Editing a nanobody against a bacterial SRPBCC family protein

The target is a bacterial SRPBCC family protein, possibly a single domain of it: MATIRSHARVHRNADDVWKVIGDPTRIVQWFPGVTAVTVEDNIRTLTLAAGLPVFEEIVTLDNRMRRFQYRITGPLPVKYHLGTMDVIEDGEPGCLLMYSTEISPDPMAFVLDGVISEGIENLARMLNDHTEDER

The starting nanobody, numbered sequentially rather than by an antibody scheme: QVQLQESGGGLVQAGGSLRLSCAASGRTLSSYKFGWFRQAPGTEREFVAAIRWSSGSTYYADSVKGRFTISIDKAKNTVYLQMNSLKPEDTAVYYCAAARSSFLLDLDIYWGQGTQVTVSS

Modelled complex:
């Protein structure tokens, strides 16, 4: 079992950030390499570059705490996976994004480590460089 | 894609030192991260250390922190694991591994064939 954790600061209010993170279908907008997404009930299916699918179960979607958790159910050869994203208000115009993953076996943590940090860095860059999300 | 070959394993007394080498070949090695794993009989392959080619950033398992050092010689396309203060529990087959630094390219992991390290008490 390994834990991977990355964080990033965003200079926007937490509710605006949560409109992106708290919507499971928006991952295609910010996670590098995701080309398509479908969500049906609590099952999220991602299509990666080169057409590789990733199947996920939404475990937690809590709008009050601003916490989103999911787990990979296949086809990646994980024994255990739990991804967690938190949006934490810091009392200034801004918030802290936390992205952590509990994962086994160790080789899967090695493969995914750069993925987690790249995803949150790209999201923070997009949110810090763009205007507020409008309808 | 990437081929990896380990060398430098052997028998060493507890408290001793050993340096493992991993010769890497392939295109665009700068887009890869490299790591060392180890496996004792009847156990799962466990993480030891990792390094990113481009940045030189390193990360270590707690069990080896302060004793082991991972490094890269970019001119020789070689990843090293310097192992100091060796203990009997470090006895394992050591594997070099490579993966893309970004999943945009692929999610594969490439392995060497392994080199045996045996630490006698």
């Amino acid at each position: 079992m390994a834990t991977i954790r990355s964080h990033a600061r965003v200079h926007r209010n937490a509710d605006d950030v949560w409109k992106v993170i708290g919507d499971p279908t928006r991952i295609v907008q910010w996670f590098p390499g995701v080309t398509a997404v479908t969500v049906e009930d609590n099952i999220r299916t991602l299509t990666l570059a080169a057409g590789l699918p990733v199947f996920e179960e939404i475990v937690t979607l809590d709008n009050r705490m601003r916490r989103f958790q999911y787990r990979i159910t296949g086809p990646l050869p994980v024994k255990y996976h739990l991804g967690t994203m938190d949006v934490i208000e810091d009392g200034e115009p801004g918030c802290l994004l936390m992205y952590s993953t509990e994962i086994s076996p160790d080789p899967m943590a090695f493969v995914l480590d750069g993925v987690i940090s790249e995803g949150i860095e790209n999201l923070a860059r997009m949110l810090n460089d763009h205007t507020e999300d409008e309808r | 894609q990437v081929q990896l070959q380990e060398s430098g394993g052997g028998l060493v007394q507890a408290g001793g030192s050993l340096r493992l080498s991993c010769a890497a070949s392939g295109r665009t090695l700068s887009s890869y991260k490299f790591g060392w794993f180890r496996q004792a009989p009847g156990t799962e392959r466990e993480f030891v250390a990792a390094i990113r080619w481009s940045s030189g950033s390193t990360y270590y398992a707690d069990s080896v922190k302060g004793r082991f050092t991972i490094s890269i010689d970019k001119a020789k396309n070689t990843v090293y694991l310097q192992m100091n203060s060796l203990k009997p529990e470090d006895t394992a087959v050591y594997y070099c591994a490579a993966a893309r630094s970004s999943f945009l390219l692929d999610l594969d992991i490439y392995w060497g064939q392994g080199t045996q390290v045996t630490v006698s008490s």

All structures and binding effects described here are computed predictions, not laboratory measurements.

Round 1. G35T is predicted to diminish binding sharply. The binder's Gly35, in CDR1, only grazes Phe110 on a target helix, and with threonine there the nanobody has no reliable placement on the target. Glycine's contribution is probably the space it leaves for the phenyl ring, which a branched side chain would crowd.

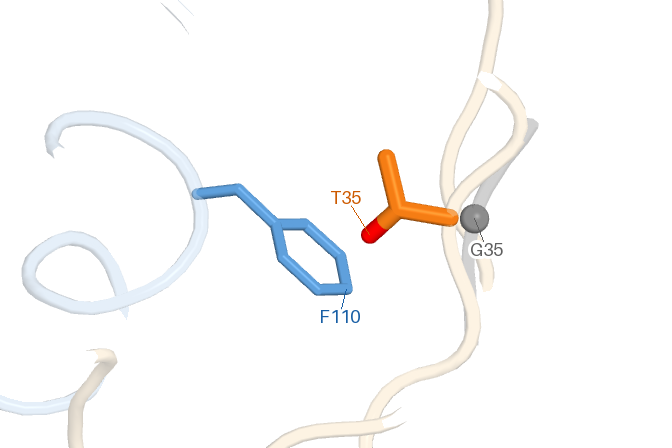
G35T near target Phe110, overlaid on the earlier design's pose, with the old side chain gray, the new one orange and target residues blue. These views use one predicted model apiece and draw its polar contacts as dashes; some don't hold up in repeat predictions, and the text doesn't count them.

Round 2. S55D+S101V+F103W leaves predicted binding about level with the starting design, which stays. In CDR3, Trp103 keeps phenylalanine's contacts with target Phe31, Leu48 and Val115 but trades Pro32 and Gly33 for Leu112, while binder Leu107 loses target Val111. Binder position 55 has no stable contact either way, and Val101 only brushes the target. The larger ring seems to fit this hydrophobic patch without an evident advantage.

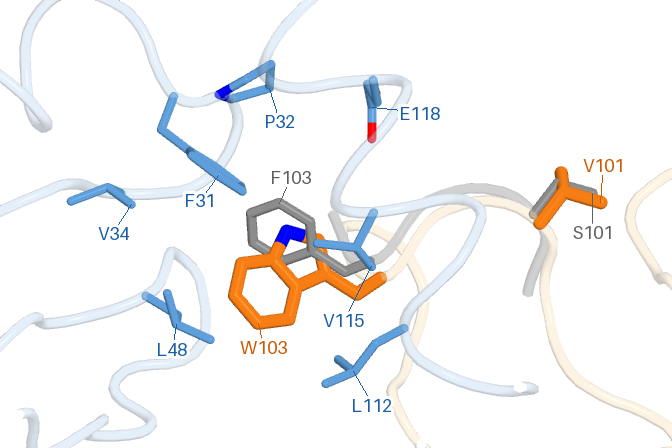
F103W and S101V with target Phe31, Pro32, Leu48, Leu112 and Val115.

Round 3. L107Y comes out ahead in the prediction and becomes the best design so far. Leucine at this CDR3 position lies against target Leu52, Leu76 and Val111. Tyrosine gives up Val111, reaches the strand residues Leu48 and Val54, and hydrogen-bonds to the backbone of target Pro53. Nearby, binder Phe103 gains target Leu76 and Leu112 and cedes Phe31 to binder Leu104. Tyrosine plausibly suits the site because its ring covers nonpolar side chains while its hydroxyl meets exposed backbone.

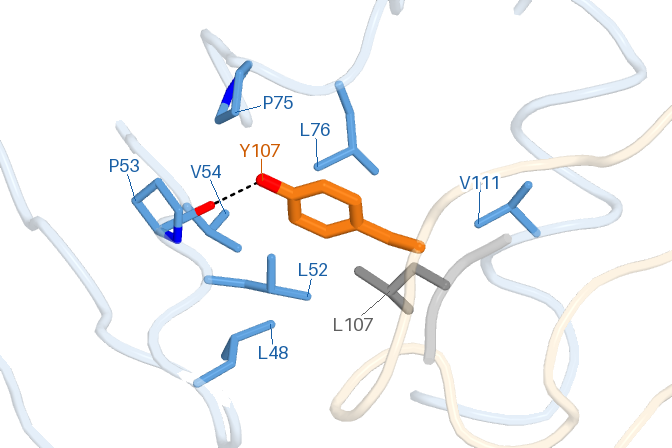
L107Y with target Leu48, Leu52, Pro53, Val54, Leu76 and Val111.

Round 4. With K33P+L105F+Y107F, predicted binding is far weaker than for the best design so far. No dependable complex emerges, so only the old contacts offer clues. Binder Lys33 hydrogen-bonds to the backbone of target Phe110, Val111 and Asp113, which proline cannot do, and Phe107 lacks the hydroxyl that reaches target Pro53. Binder Leu105 is peripheral. The lost hydrogen bonds are likely culprits, though the edits cannot be separated.

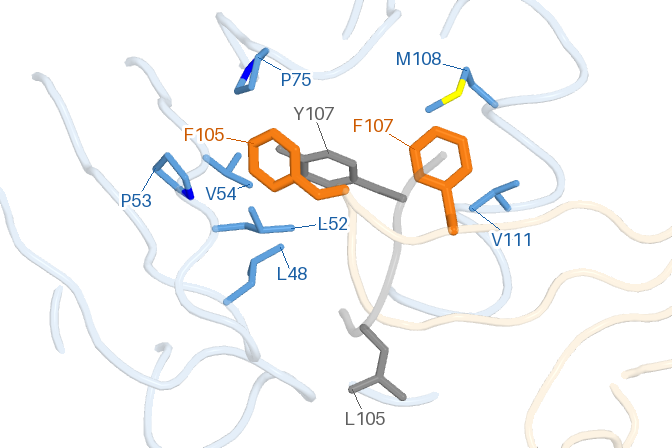
Y107F and L105F with target Leu48, Leu52, Pro53, Val54 and Pro75.

Round 5. A97G+A99S+I109Y is computed to be strongly unfavorable, with no trustworthy pose. The original CDR3 residues all face the target helix: Ala97 skims Phe110, Ala99 rests on Phe110 and Val111, and Ile109 covers both along with Pro107. Adding polarity and bulk to this close nonpolar fit may spoil it, but no single edit can be blamed.

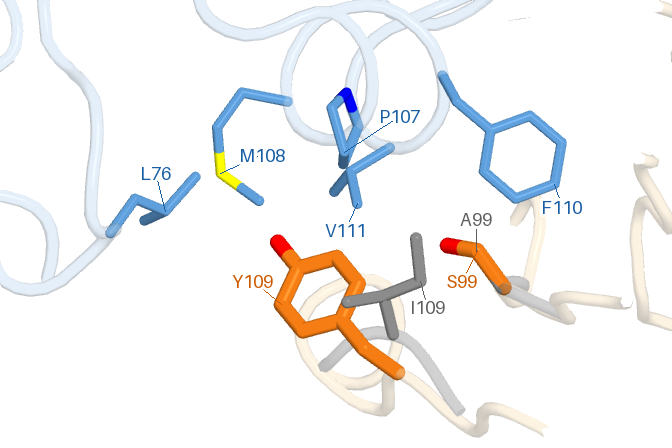
I109Y and A99S overlaid on the earlier pose, with target Pro107, Phe110 and Val111.

Round 6. K33N+A97V+L105Y falls far behind in the prediction. The variant cannot be placed with confidence. Asparagine is probably too short to reproduce the bonds from binder Lys33 to the target backbone, and valine may crowd target Phe110. Tyrosine also enlarges a residue that only brushes target Ala50 and Leu52, and its share of the loss is unknown.

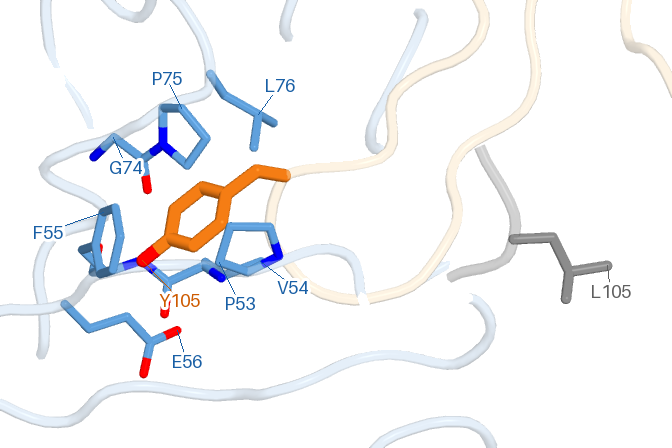
L105Y overlaid on the earlier pose, with target Pro53, Val54, Glu56, Pro75 and Leu76.

Round 7. L104A is predicted to boost binding and is carried forward with L107Y. Leucine at this CDR3 position lies across target Phe31, Pro32, Gly33 and Leu48. Alanine keeps only Gly33 and Leu48, but its backbone now hydrogen-bonds to the backbone of target Ala50. The smaller side chain presumably lets the two loops approach, and that pairing appears to be worth more than the packing given up.

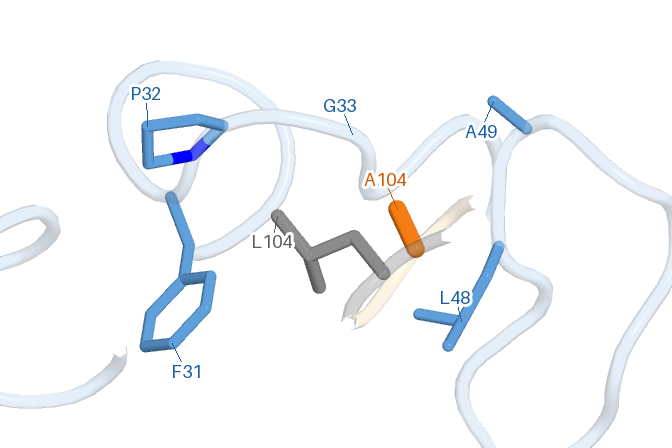
L104A with target Phe31, Pro32, Gly33, Leu48 and Ala49.

Round 8. A104V is computed to be neutral, so alanine stays. Valine retains the contacts with target Gly33 and Leu48 and the backbone bond to Ala50, and adds packing against Ala49. The extra contact brings no clear benefit, which suggests that what matters here is being compact enough to allow the backbone pairing.

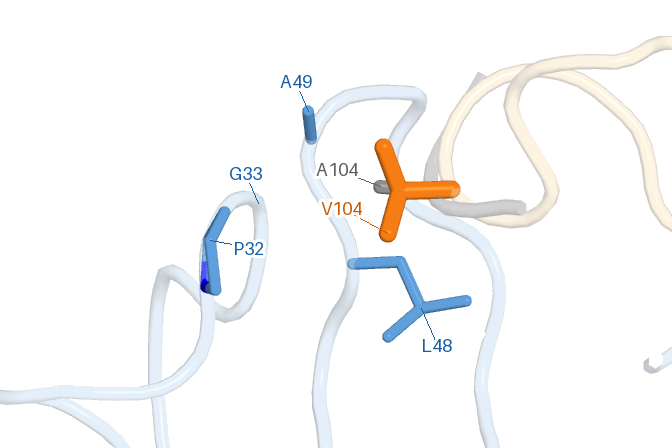
A104V with target Pro32, Gly33, Leu48 and Ala49.

Round 9. Predicted binding is much weaker with G35D+F103Y+A104Q. There is no reliable structure to inspect, but each edit carries a plausible cost. Aspartate brings bulk and charge next to target Phe110, tyrosine adds a hydroxyl to a ring surrounded by target leucines and valines, and glutamine puts a long side chain back at binder position 104.

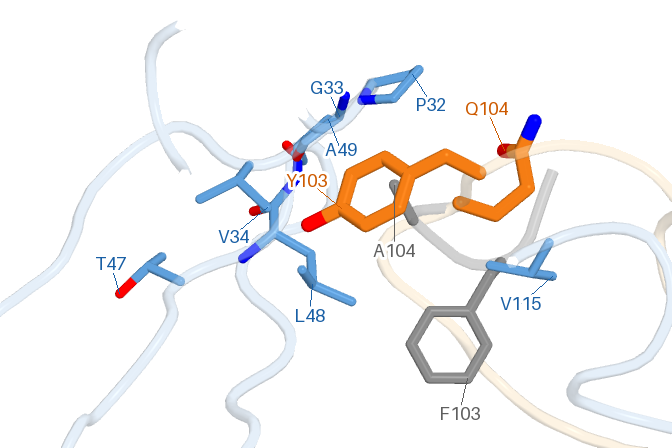
F103Y and A104Q overlaid on the earlier pose, with target Pro32, Gly33, Leu48, Ala49 and Val115.

Round 10. K33H+F34L+A97W is predicted to diminish binding greatly, and the pose is again uncertain. All three original binder residues lie by target Phe110, although Phe34 and Ala97 hardly touch it. Histidine lacks lysine's reach and dependable positive charge, and tryptophan may not fit where alanine does. Phe34 could also help support CDR1, so several explanations remain open.

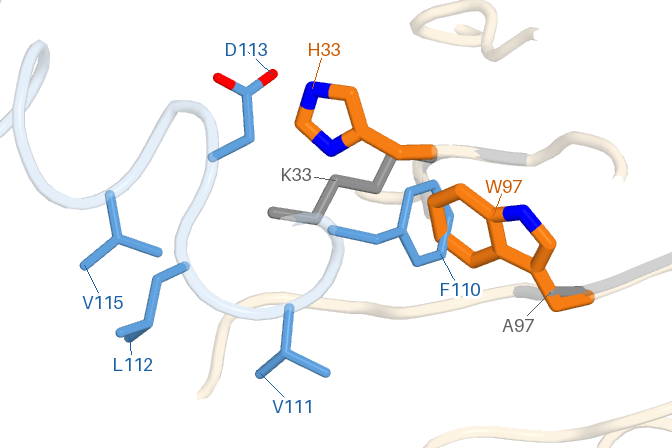
K33H and A97W overlaid on the earlier pose, with target Phe110, Val111 and Asp113.

Round 11. Y107F on its own comes out behind in the prediction. The ring still meets target Leu48, Leu52 and Leu76, but the hydrogen bond to Pro53 and the packing against Val54 disappear. Binder Ala99, Ala104 and Ile109 also lose contact with target Val111, Leu48 and Phe110, respectively. Since only the hydroxyl is removed, it probably both anchors the ring and helps seat the rest of CDR3.

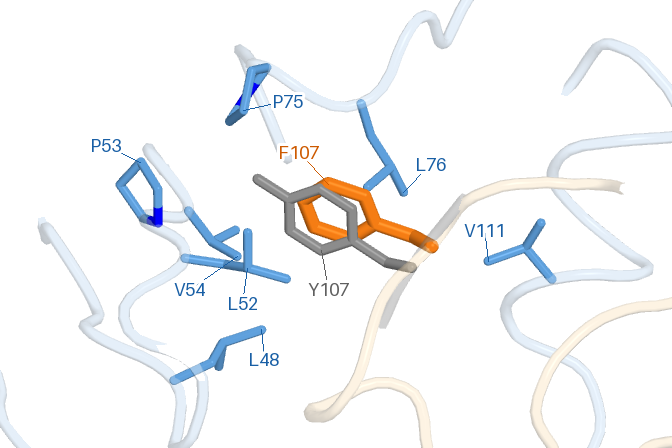
Y107F with target Leu48, Leu52, Pro53, Val54 and Leu76.

Round 12. A97S makes essentially no difference to predicted binding and is not kept. Serine, like alanine, just skims target Phe110. A small polar group therefore seems acceptable at this binder position, although it finds nothing new to engage.

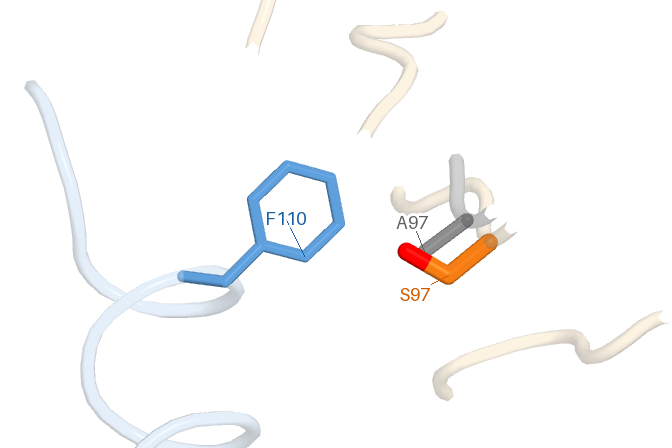
A97S with target Phe110.

Round 13. F103Y is computed to be highly unfavorable. In the best design so far, binder Phe103 nests among target Leu48, Val54, Leu76, Val111, Leu112 and Val115. Tyrosine keeps only Leu48 and Val115 of these, meeting Phe31 and Pro32 instead, and its backbone bonds to target Glu118. Binder Lys33 and Arg52 lose their bonds to the backbone of target Asp113. The likely cause is that this greasy pocket offers a hydroxyl no partner, so the ring shifts and disturbs its neighbors.

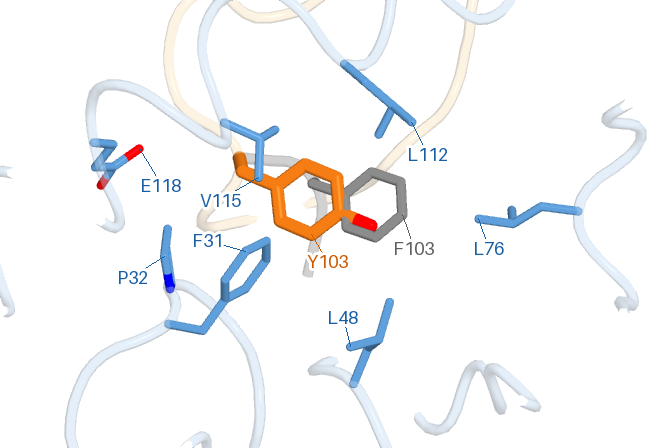
F103Y with target Phe31, Pro32, Leu48, Leu76, Leu112, Val115 and Glu118.

Round 14. G35Q lands far behind in the prediction, without a credible pose. Glutamine is more flexible than threonine yet fares similarly. Together with the aspartate variant in round 9, this points to a shortage of room between binder position 35 and target Phe110.

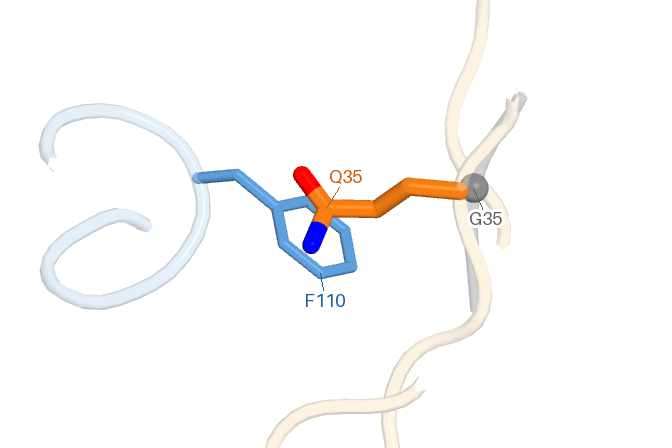
G35Q overlaid on the earlier pose, with target Phe110.

Round 15. For S101Y+Y107W+I109M, predicted binding is far weaker. Met109 keeps isoleucine's partners and Tyr101 settles against target Val115. Trp107, however, touches only target Leu76 and Val111, abandoning Leu48, Leu52, Val54 and the bond to Pro53, and binder Phe103 also loses target Leu48. This retreat from the target strands is the most visible explanation, though the tryptophan is not tested alone.

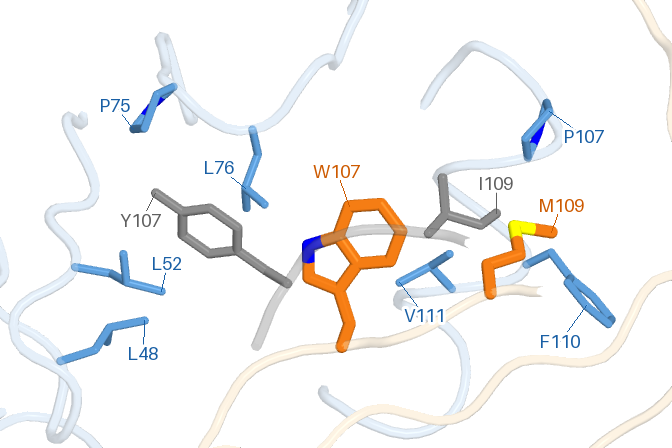
Y107W and I109M with target Leu48, Leu52, Leu76, Pro107, Phe110 and Val111.

Round 16. S101N+A104F+Y107G is predicted to diminish binding severely. Gly107 retains none of tyrosine's contacts, and Phe104 touches only target Gly33, losing Leu48 and the backbone bond to Ala50. Asn101 stays at the margin. The interactions gained in rounds 3 and 7 thus go together, which probably accounts for the size of the drop.

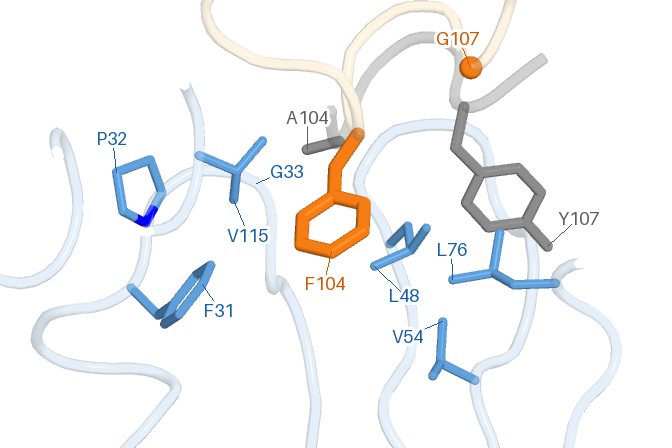
A104F and Y107G with target Gly33, Leu48, Val54 and Leu76.

Round 17. A50K+S101V+D108G is computed to be favorable, and all three edits are kept. The binder's own Ala50, in CDR2, rests against target Phe110. Lysine preserves that contact and adds packing and a salt bridge with target Asp113, while binder Arg52 loses its bond to that residue's backbone. Val101 makes no lasting contact, and Gly108 grazes target Val111 where aspartate had no stable partner. The salt bridge is an attractive explanation, but removing a charge or loosening CDR3 could also contribute.

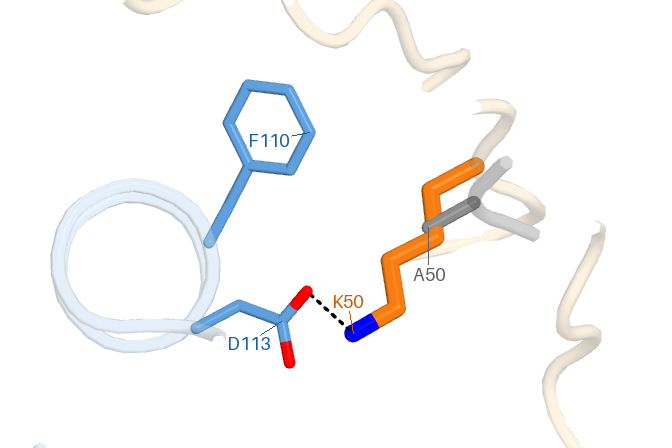
A50K with target Phe110 and Asp113.

The best design overall carries A50K+S101V+L104A+L107Y+D108G. Its predicted binding is far stronger than that of the starting nanobody, and its interface is modelled with confidence.

Its sequence is: QVQLQESGGGLVQAGGSLRLSCAASGRTLSSYKFGWFRQAPGTEREFVAKIRWSSGSTYYADSVKGRFTISIDKAKNTVYLQMNSLKPEDTAVYYCAAARVSFALDYGIYWGQGTQVTVSS

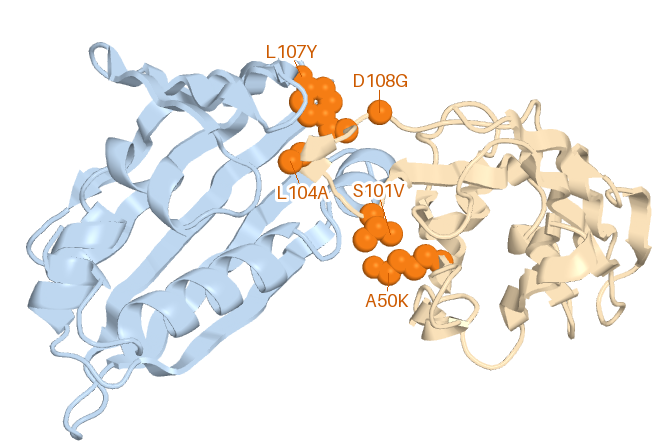
The whole final complex, with the target pale blue, the binder pale orange and side chains that differ from the start as orange spheres.

The predictions favor a binder whose CDR3 covers the hydrophobic surface between the target's strands and helix while pairing with nearby backbone. Binder position 103 does best with a ring that has no hydroxyl: phenylalanine, with tryptophan tolerated in one combination. Position 107 favors tyrosine, whose hydroxyl reaches target Pro53. Position 104 favors alanine or valine, small enough to permit the backbone bond to target Ala50.

Around target Phe110 and Val111, the preferred binder keeps Lys33 for backbone hydrogen bonds, Gly35 for room, alanine or serine at 97, and nonpolar Ala99 and Ile109, and adds Lys50 opposite target Asp113. The evidence for positions 33, 50, 99 and 109 comes only from contacts and combined edits. The unedited framework completes the modelled interface, with Phe37, Phe47 and Trp111 against the target's Asp106 and Pro107 region, and Glu44 paired with target Lys79.

The predictions argue against filling the space at binder position 35, adding a hydroxyl at 103 or removing the one at 107. Less directly, they also disfavor replacing Lys33 and putting bulky side chains at 97 or 104.